A tyrosine sits on a helix of the DUF2267 domain-containing protein, with a proline beside it, a phenylalanine in the following loop and charged side chains nearby. That patch was the target site for a helical minibinder of 94 residues.

Target sequence: MDDNQFIDLVATRAGTSAEQATALTRATLTTLAERIDGGEARDLADQLPEALRPYAFGPGETAERFGLDVFVERVSGRAEVDVDQARDGVTAVLDVLREALAADAYEQVVAQLPGEFGEVADQSAPYVERTR

Starting binder: SIKERKKELDKLIEKKVDENGFTEKEKKELAGYIELFKILLYDVIPGEVTGEAEEAKDRMRKVAENVIKYSKSEKAKKLAKTALEVFEEFFENN

Computed backbone of the complex, before any changes:
Amino acid sequence: MDDNQFIDLVATRAGTSAEQATALTRATLTTLAERIDGGEARDLADQLPEALRPYAFGPGETAERFGLDVFVERVSGRAEVDVDQARDGVTAVLDVLREALAADAYEQVVAQLPGEFGEVADQSAPYVERTR
Amino acid sequence: SIKERKKELDKLIEKKVDENGFTEKEKKELAGYIELFKILLYDVIPGEVTGEAEEAKDRMRKVAENVIKYSKSEKAKKLAKTALEVFEEFFENN
Repeated sequence: MDDNQFIDLVATRAGTSAEQATALTRATLTTLAERIDGGEARDLADQLPEALRPYAFGPGETAERFGLDVFVERVSGRAEVDVDQARDGVTAVLDVLREALAADAYEQVVAQLPGEFGEVADQSAPYVERTR
Repeated sequence: SIKERKKELDKLIEKKVDENGFTEKEKKELAGYIELFKILLYDVIPGEVTGEAEEAKDRMRKVAENVIKYSKSEKAKKLAKTALEVFEEFFENN
């Protein structure tokens, strides 16, 4: 899957323009790279289209531990959309990642996400106790 | 002003492109790293700096270091380093 195809799928599934889908994709990948461990982020980057790879590099080796609400808020600010649009964008990007990545690579990424991401990440993610 | 700071950033980008003689393909890849760093610096670039500005800059530096250390592409490492230099120079001037 190339970057144009990736963005077109996100646009369709989020119900947005290609321009807004690009912003949502970049913001979601950047935030995801902060939320998963560095090794998993690098494995993700290796499977992304070349134009999207930079956004999967995170700031460290250990994931920042934040929940779905903080994740969506970061995407909202970074993509300059409201929270509802950000949630739809996150859902769409994770859905397209499921198709773009090898199944084991996708599962390694979602295994690090709290259970509340289950509705966003195809509901296969385990339930996780939530504290703010 | 926010518009003046954005124009200054664009001038620094153009300066670095000219100094390195980047191809059109390399300019597009550089733009990707510039955009990544803008995303990481969301609250810093508009010109109103909160008490968290240094944390945002540190995050950007750490991300750049991870690209330079771990990327499998020497071109990607150079472009990430160039993007980092753009923002470090921007911060020195502001």

Every structure and binding outcome here came from computation, and none was measured in a lab.

At the start, the binder's second helix lay across the target's R26, T30, P54 and Y55, while its third helix followed the target loop from F57 to P59. In each round a script made one or two changes to the best design so far, which I'll call the template. Only a variant that improved on the template replaced it.

Round 1 tried R59I, which probably left the binder holding the target far less tightly, going by the prediction. The binder's R59, on helix 3, had rested against the target's E34 and P59 and formed salt bridges with E34 and E64, though it also sat near the positive R74 and R78. Isoleucine kept only the P59 contact. A greasy side chain may be a poor match for such charged surroundings.

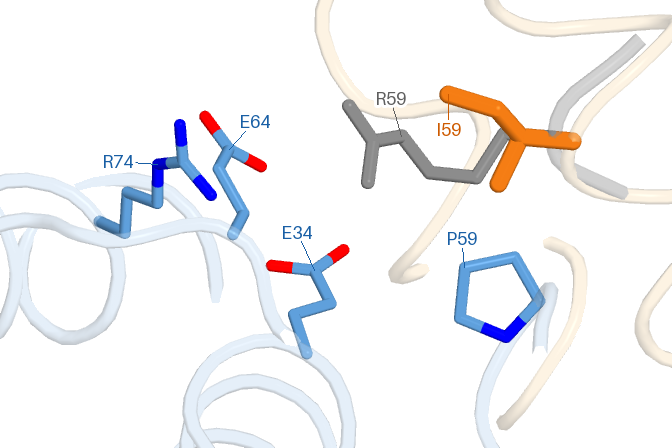
R59I beside target E34, P59, E64 and R74, with the old side chain in gray, the new one in orange and target residues in blue. Throughout, dashed lines are the polar contacts of just the one model drawn; the description keeps to bonds found in a majority of the models.

If I had to sum up the prediction for round 2's R59F, it'd be "much worse." Phenylalanine reached both E34 and P59 on the target but could form no salt bridges, and the pairing of binder K72 with target D46 also disappeared. Hydrophobic bulk again seemed out of place here, and the arginine stayed.

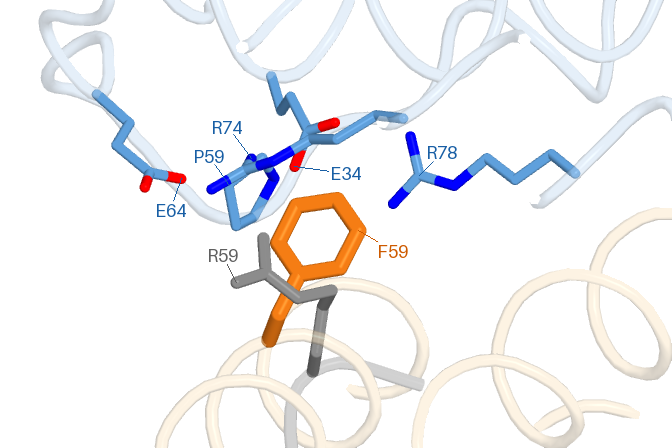
R59F among target E34, P59, E64, R74 and R78.

With G32N in place in round 3, the modelled binder appeared to outbind the template. The glycine, on helix 2, had offered just a backbone hydrogen bond to the target's Y55. Asparagine kept that bond, settled against the tyrosine, and added hydrogen bonds to target R26, Y55 and the backbone of A51. Its small amide can both donate and accept hydrogen bonds, which likely suited this polar niche. G32N was carried forward.

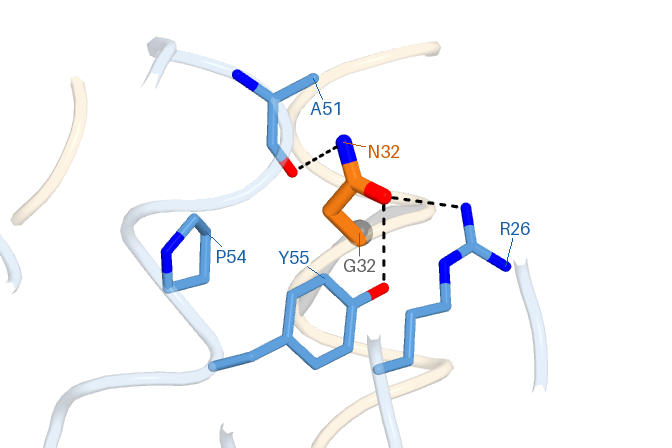
G32N with target R26, A51, P54 and Y55.

After E29R in round 4, the binder was predicted to hold on far more loosely than the template did. Binder E29, on helix 2, had been close to the target's E50, so on paper the reversal swapped repulsion for attraction. Yet the variant could not be placed reliably on the target, leaving no contacts to explain the drop.

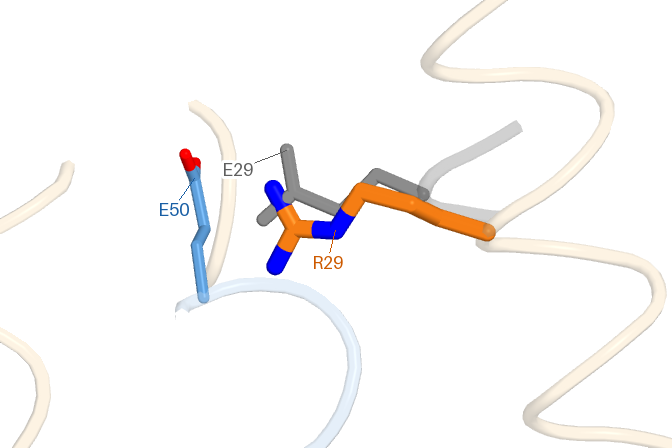
E29R near target E50, with the variant laid onto the earlier design's pose.

For the K75L variant of round 5, expected binding was on par with the template's. Neither lysine nor leucine at this helix 4 position kept up any contact with the target, which is probably why it made so little difference. The template kept its lysine.

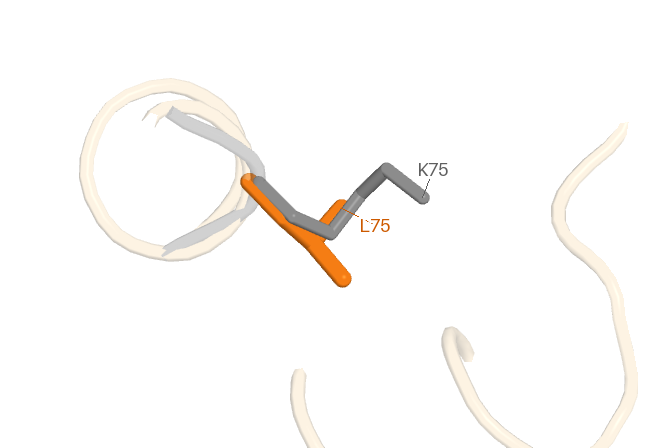
K75L, with no target residue close enough to draw.

Round 6's L9I, in the binder's first helix, favored binding in the prediction. Neither side chain steadily touched the target, but the interface shifted elsewhere. Binder K6 gained a salt bridge to target E80, and binder N32 and Y33 came to rest on target P54 and F57, respectively. Binder E29 no longer sat close to target E50, while binder L36 and I39 lost their respective contacts with target P54 and T30. Isoleucine branches closer to the backbone than leucine does, so it may have adjusted how the helices sat together. L9I joined the template.

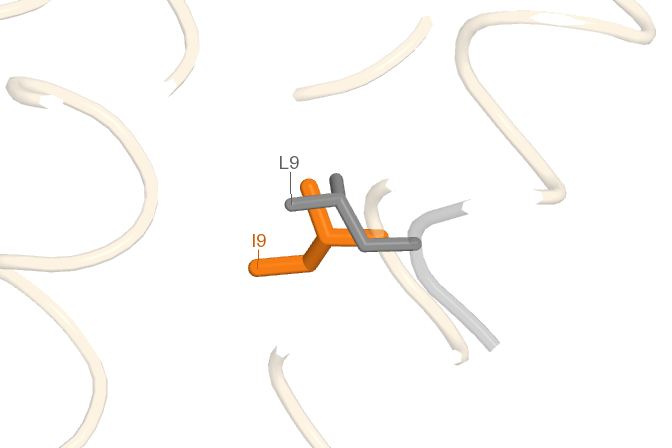
L9I, with the old binder laid onto the new pose and no target residue near enough to draw.

Round 7 brought V67A, which probably loosened the binder's modelled grip. Both residues at this helix 3 position touched the target's F57, but alanine presumably covered less of the ring. Elsewhere, the binder regained contact with target T30, lost the bridge from its K6 to target E80, and had its E29 back near target E50. Valine stayed.

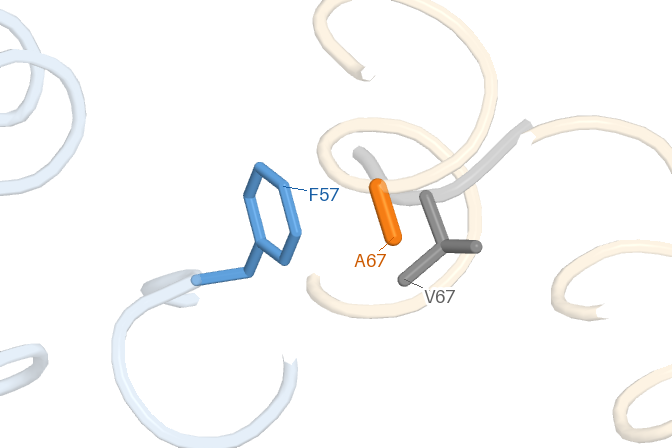
V67A against target F57.

Round 8 paired E35W with V67E, and my summary of the prediction would be "far worse." Binder E35 had lain against the target's R26 and Y55, and binder V67 against F57, but the variant had no dependable bound arrangement. Tryptophan might have crowded the first spot, or a charge might have spoiled the nonpolar contact at the second. The round could not separate the two.

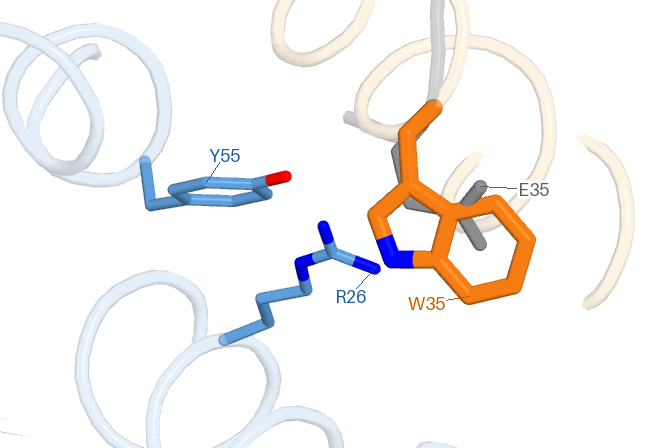
E35W beside target R26 and Y55, with the variant laid onto the earlier design's pose.

With E74P and A83M in place for round 9, the binder appeared to match the template in computed binding. Both positions were on helix 4, with no lasting target contact before or after. A salt bridge appeared between binder E35 and target R26 without an evident benefit, and neither change was kept.

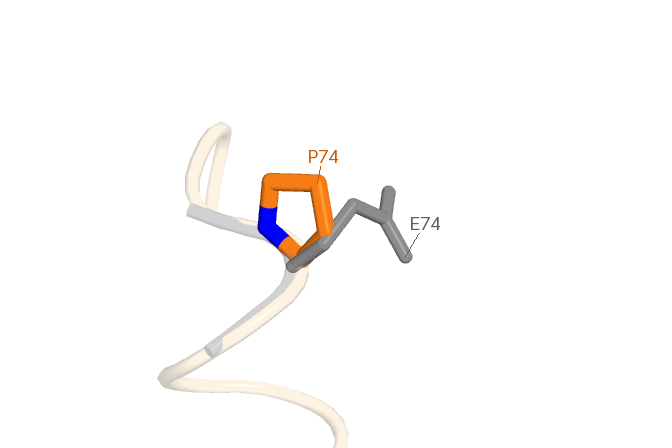
E74P, with no target residue within drawing distance.

After round 10's D43N, the binder was expected to hold the target more loosely than the template did. The aspartate, on helix 2, had formed a salt bridge with target R78 while sitting near the negative E34. Asparagine removed that repulsion and still touched R78 and hydrogen-bonded to it. I'd infer that the full charge pairing was worth more than the relief.

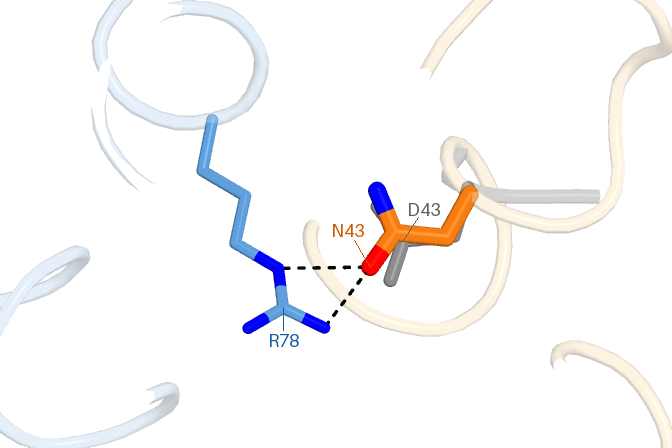
D43N next to target R78.

For round 11's variant, P46R with Y70R, predicted binding was stronger than the template's. On helix 2, the proline had made no steady contact, whereas arginine reached the target's G77 and hydrogen-bonded to its backbone. On helix 3, binder Y70 had leaned on target R42 and hydrogen-bonded to E61. The new R70 still leaned on R42, despite their shared charge, and formed a salt bridge with E61. Binder R59 meanwhile lost touch with target P59. Either new arginine could have supplied the gain, and both were carried forward.

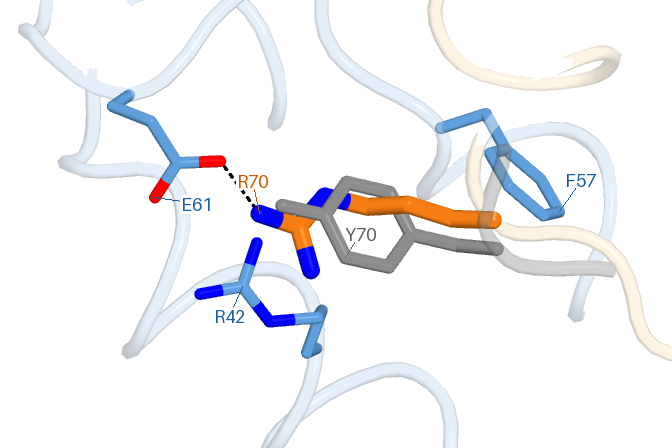
Y70R with target R42, F57 and E61.

In round 12, I39R, within the binding face of helix 2, disfavored binding in the model. The isoleucine had nestled among the target's R26, Y55 and R78, and arginine traded all that for a salt bridge to target E80. The stems of arginines and the ring of a tyrosine offer plenty of nonpolar surface, which a compact hydrophobic residue likely used better. Isoleucine stayed.

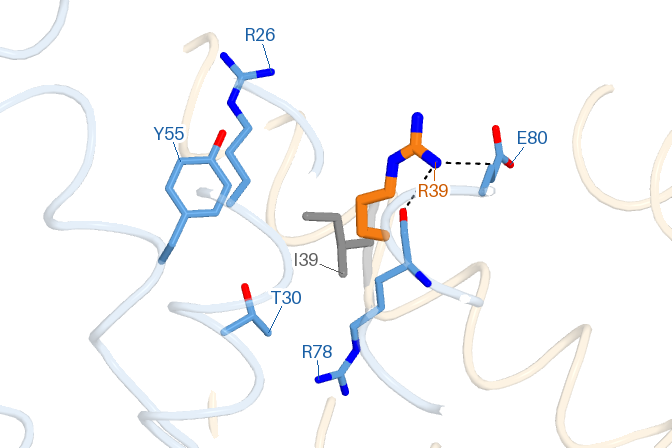
I39R among target R26, T30, Y55, R78 and E80.

Round 13's L41G probably left the binder attached about as tightly, according to the prediction. Although it was on helix 2, this position made no consistent target contact as either residue. Glycine often destabilizes a helix, but no binding cost showed here. The template was unchanged.

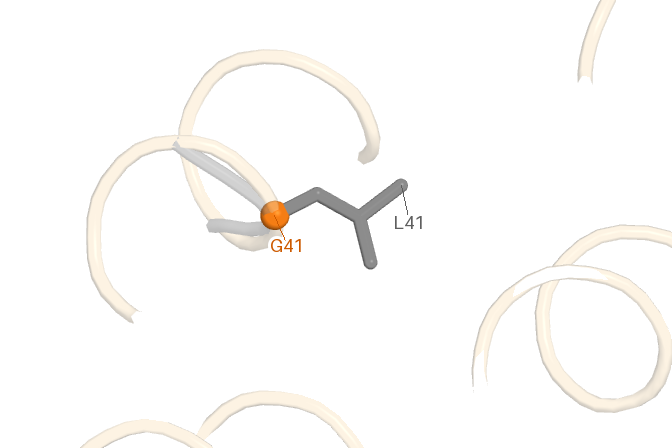
L41G, with no target residue close enough to show.

If I had to sum up round 14's R59G in a word, the predicted effect would be "neutral." Glycine gave up the arginine's salt bridge to target E34 and its packing against E34 and R74, but it also escaped the like charges of R74 and R78. Binder D43 was no longer close to target E34, either. These losses and reliefs may have cancelled out. The large drops with isoleucine and phenylalanine could therefore reflect hydrophobic bulk in a charged spot, or an earlier template that depended more on R59. With no gain, the arginine remained.

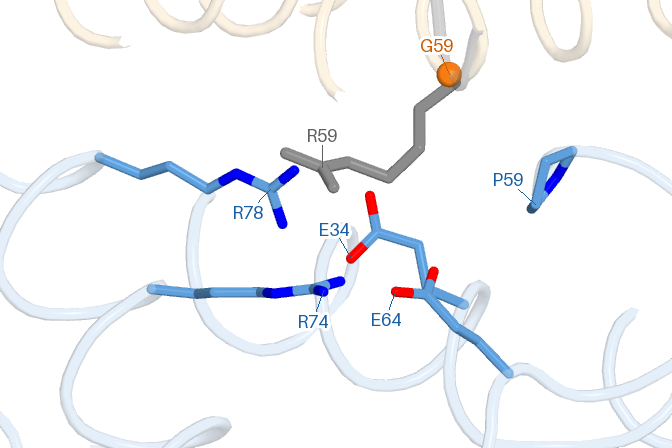
R59G with target E34, P59, E64, R74 and R78.

With I39P in place in round 15, the modelled binder appeared to underperform the template by a wide margin. Proline kept the contact with target R78 but lost R26 and Y55. Binder N32 also lost its hydrogen bonds to target R26 and A51, along with its backbone bond to Y55, and some new packing elsewhere did not compensate. Proline lacks the backbone NH that a helix relies on, so it may have distorted helix 2.

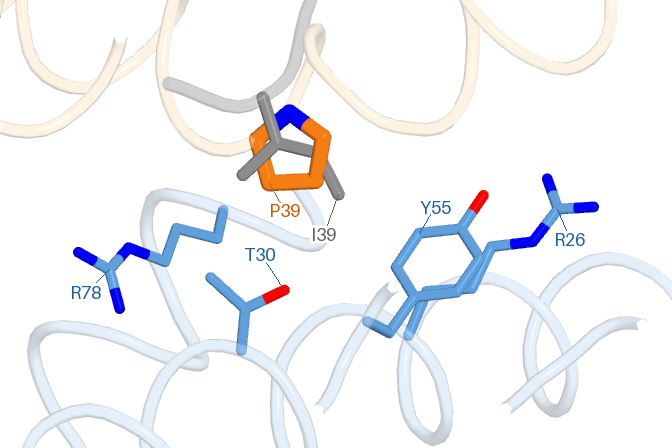
I39P beside target R26, T30, Y55 and R78.

After N32W and E35L in round 16, the binder's predicted hold was far looser than the template's. Tryptophan spread over the target's T22, R26, A51, L52 and Y55 but made none of the asparagine's hydrogen bonds. Leucine at 35 kept target R26 and lost Y55, and binder I39 slipped off that tyrosine too. Broader contact apparently could not replace a precise fit, though either change might have been responsible.

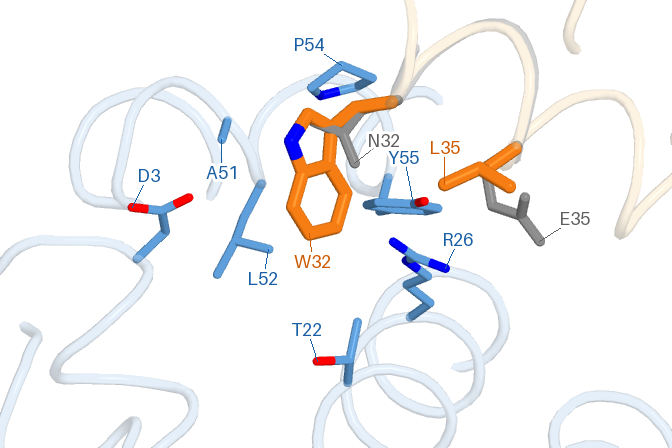
N32W and E35L with target residues including T22, R26, A51, L52 and Y55.

For the R46K variant of round 17, computed binding was level with the template's. Lysine preserved the hydrogen bond to the backbone of target G77 without the arginine's packing there. That suggested either long, positive donor could serve, and the template kept R46.

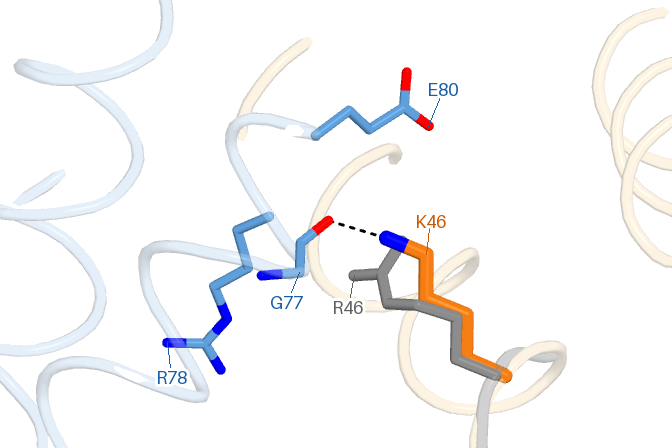
R46K near target G77, R78 and E80.

Round 18 combined N32W and L36S on helix 2, and the pair strongly disfavored predicted binding. Tryptophan again gave up the asparagine's hydrogen bonds, this time bonding to target D3 and lying against I7, R26, A51, L52, P54 and Y55. Binder L36 had pressed on target Y55, whereas serine only grazed P54 and Y55. Binder E35 and I39 both came off the tyrosine as well. Both N32W variants thus lost packing around target Y55, a plausible shared cause, but tryptophan was never tried alone.

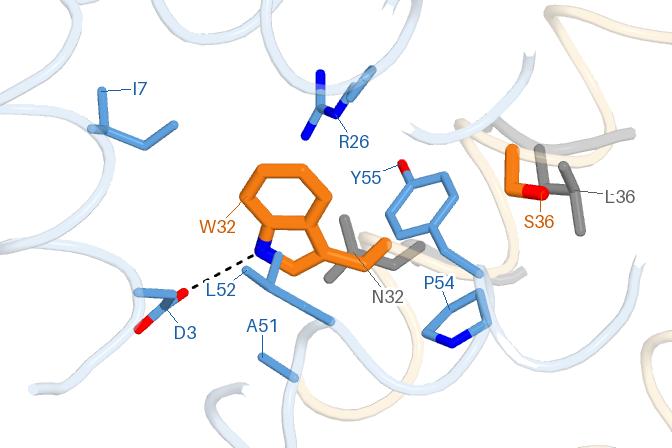
N32W and L36S with target residues including D3, I7, R26, P54 and Y55.

The best design overall was the template from round 11, carrying L9I, G32N, P46R and Y70R. It was predicted to bind far better than the starting binder, and its interface was modelled with confidence.

Final binder: SIKERKKEIDKLIEKKVDENGFTEKEKKELANYIELFKILLYDVIRGEVTGEAEEAKDRMRKVAENVIKRSKSEKAKKLAKTALEVFEEFFENN

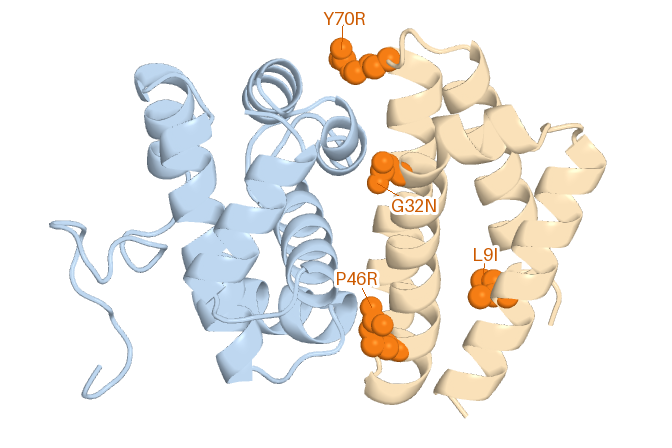
The whole final complex, with the target in pale blue, the binder in pale orange and the side chains that differ from the start as orange spheres.

The predictions favored a binder that surrounds the target's Y55, with asparagine at binder position 32 for hydrogen bonds and E35, L36 and I39 packed alongside. Along the target's F57 to P59 loop, the best design placed its Y33, K62, V63, N66 and V67, and valine was preferred to alanine at 67. Around the edges, the predictions favored a negative charge at binder 43 for target R78 and, taken as a pair, long positive side chains at binder 46 and 70 for target G77 and E61. Isoleucine at binder 9 seemed to help indirectly, while binder R59 was dispensable in the later template.

They argued against isoleucine or phenylalanine at binder 59, arginine at 29, and arginine or proline at 39. They also went against the paired changes that put tryptophan at 32 or 35 while replacing another residue that packed against the target's Y55 or F57.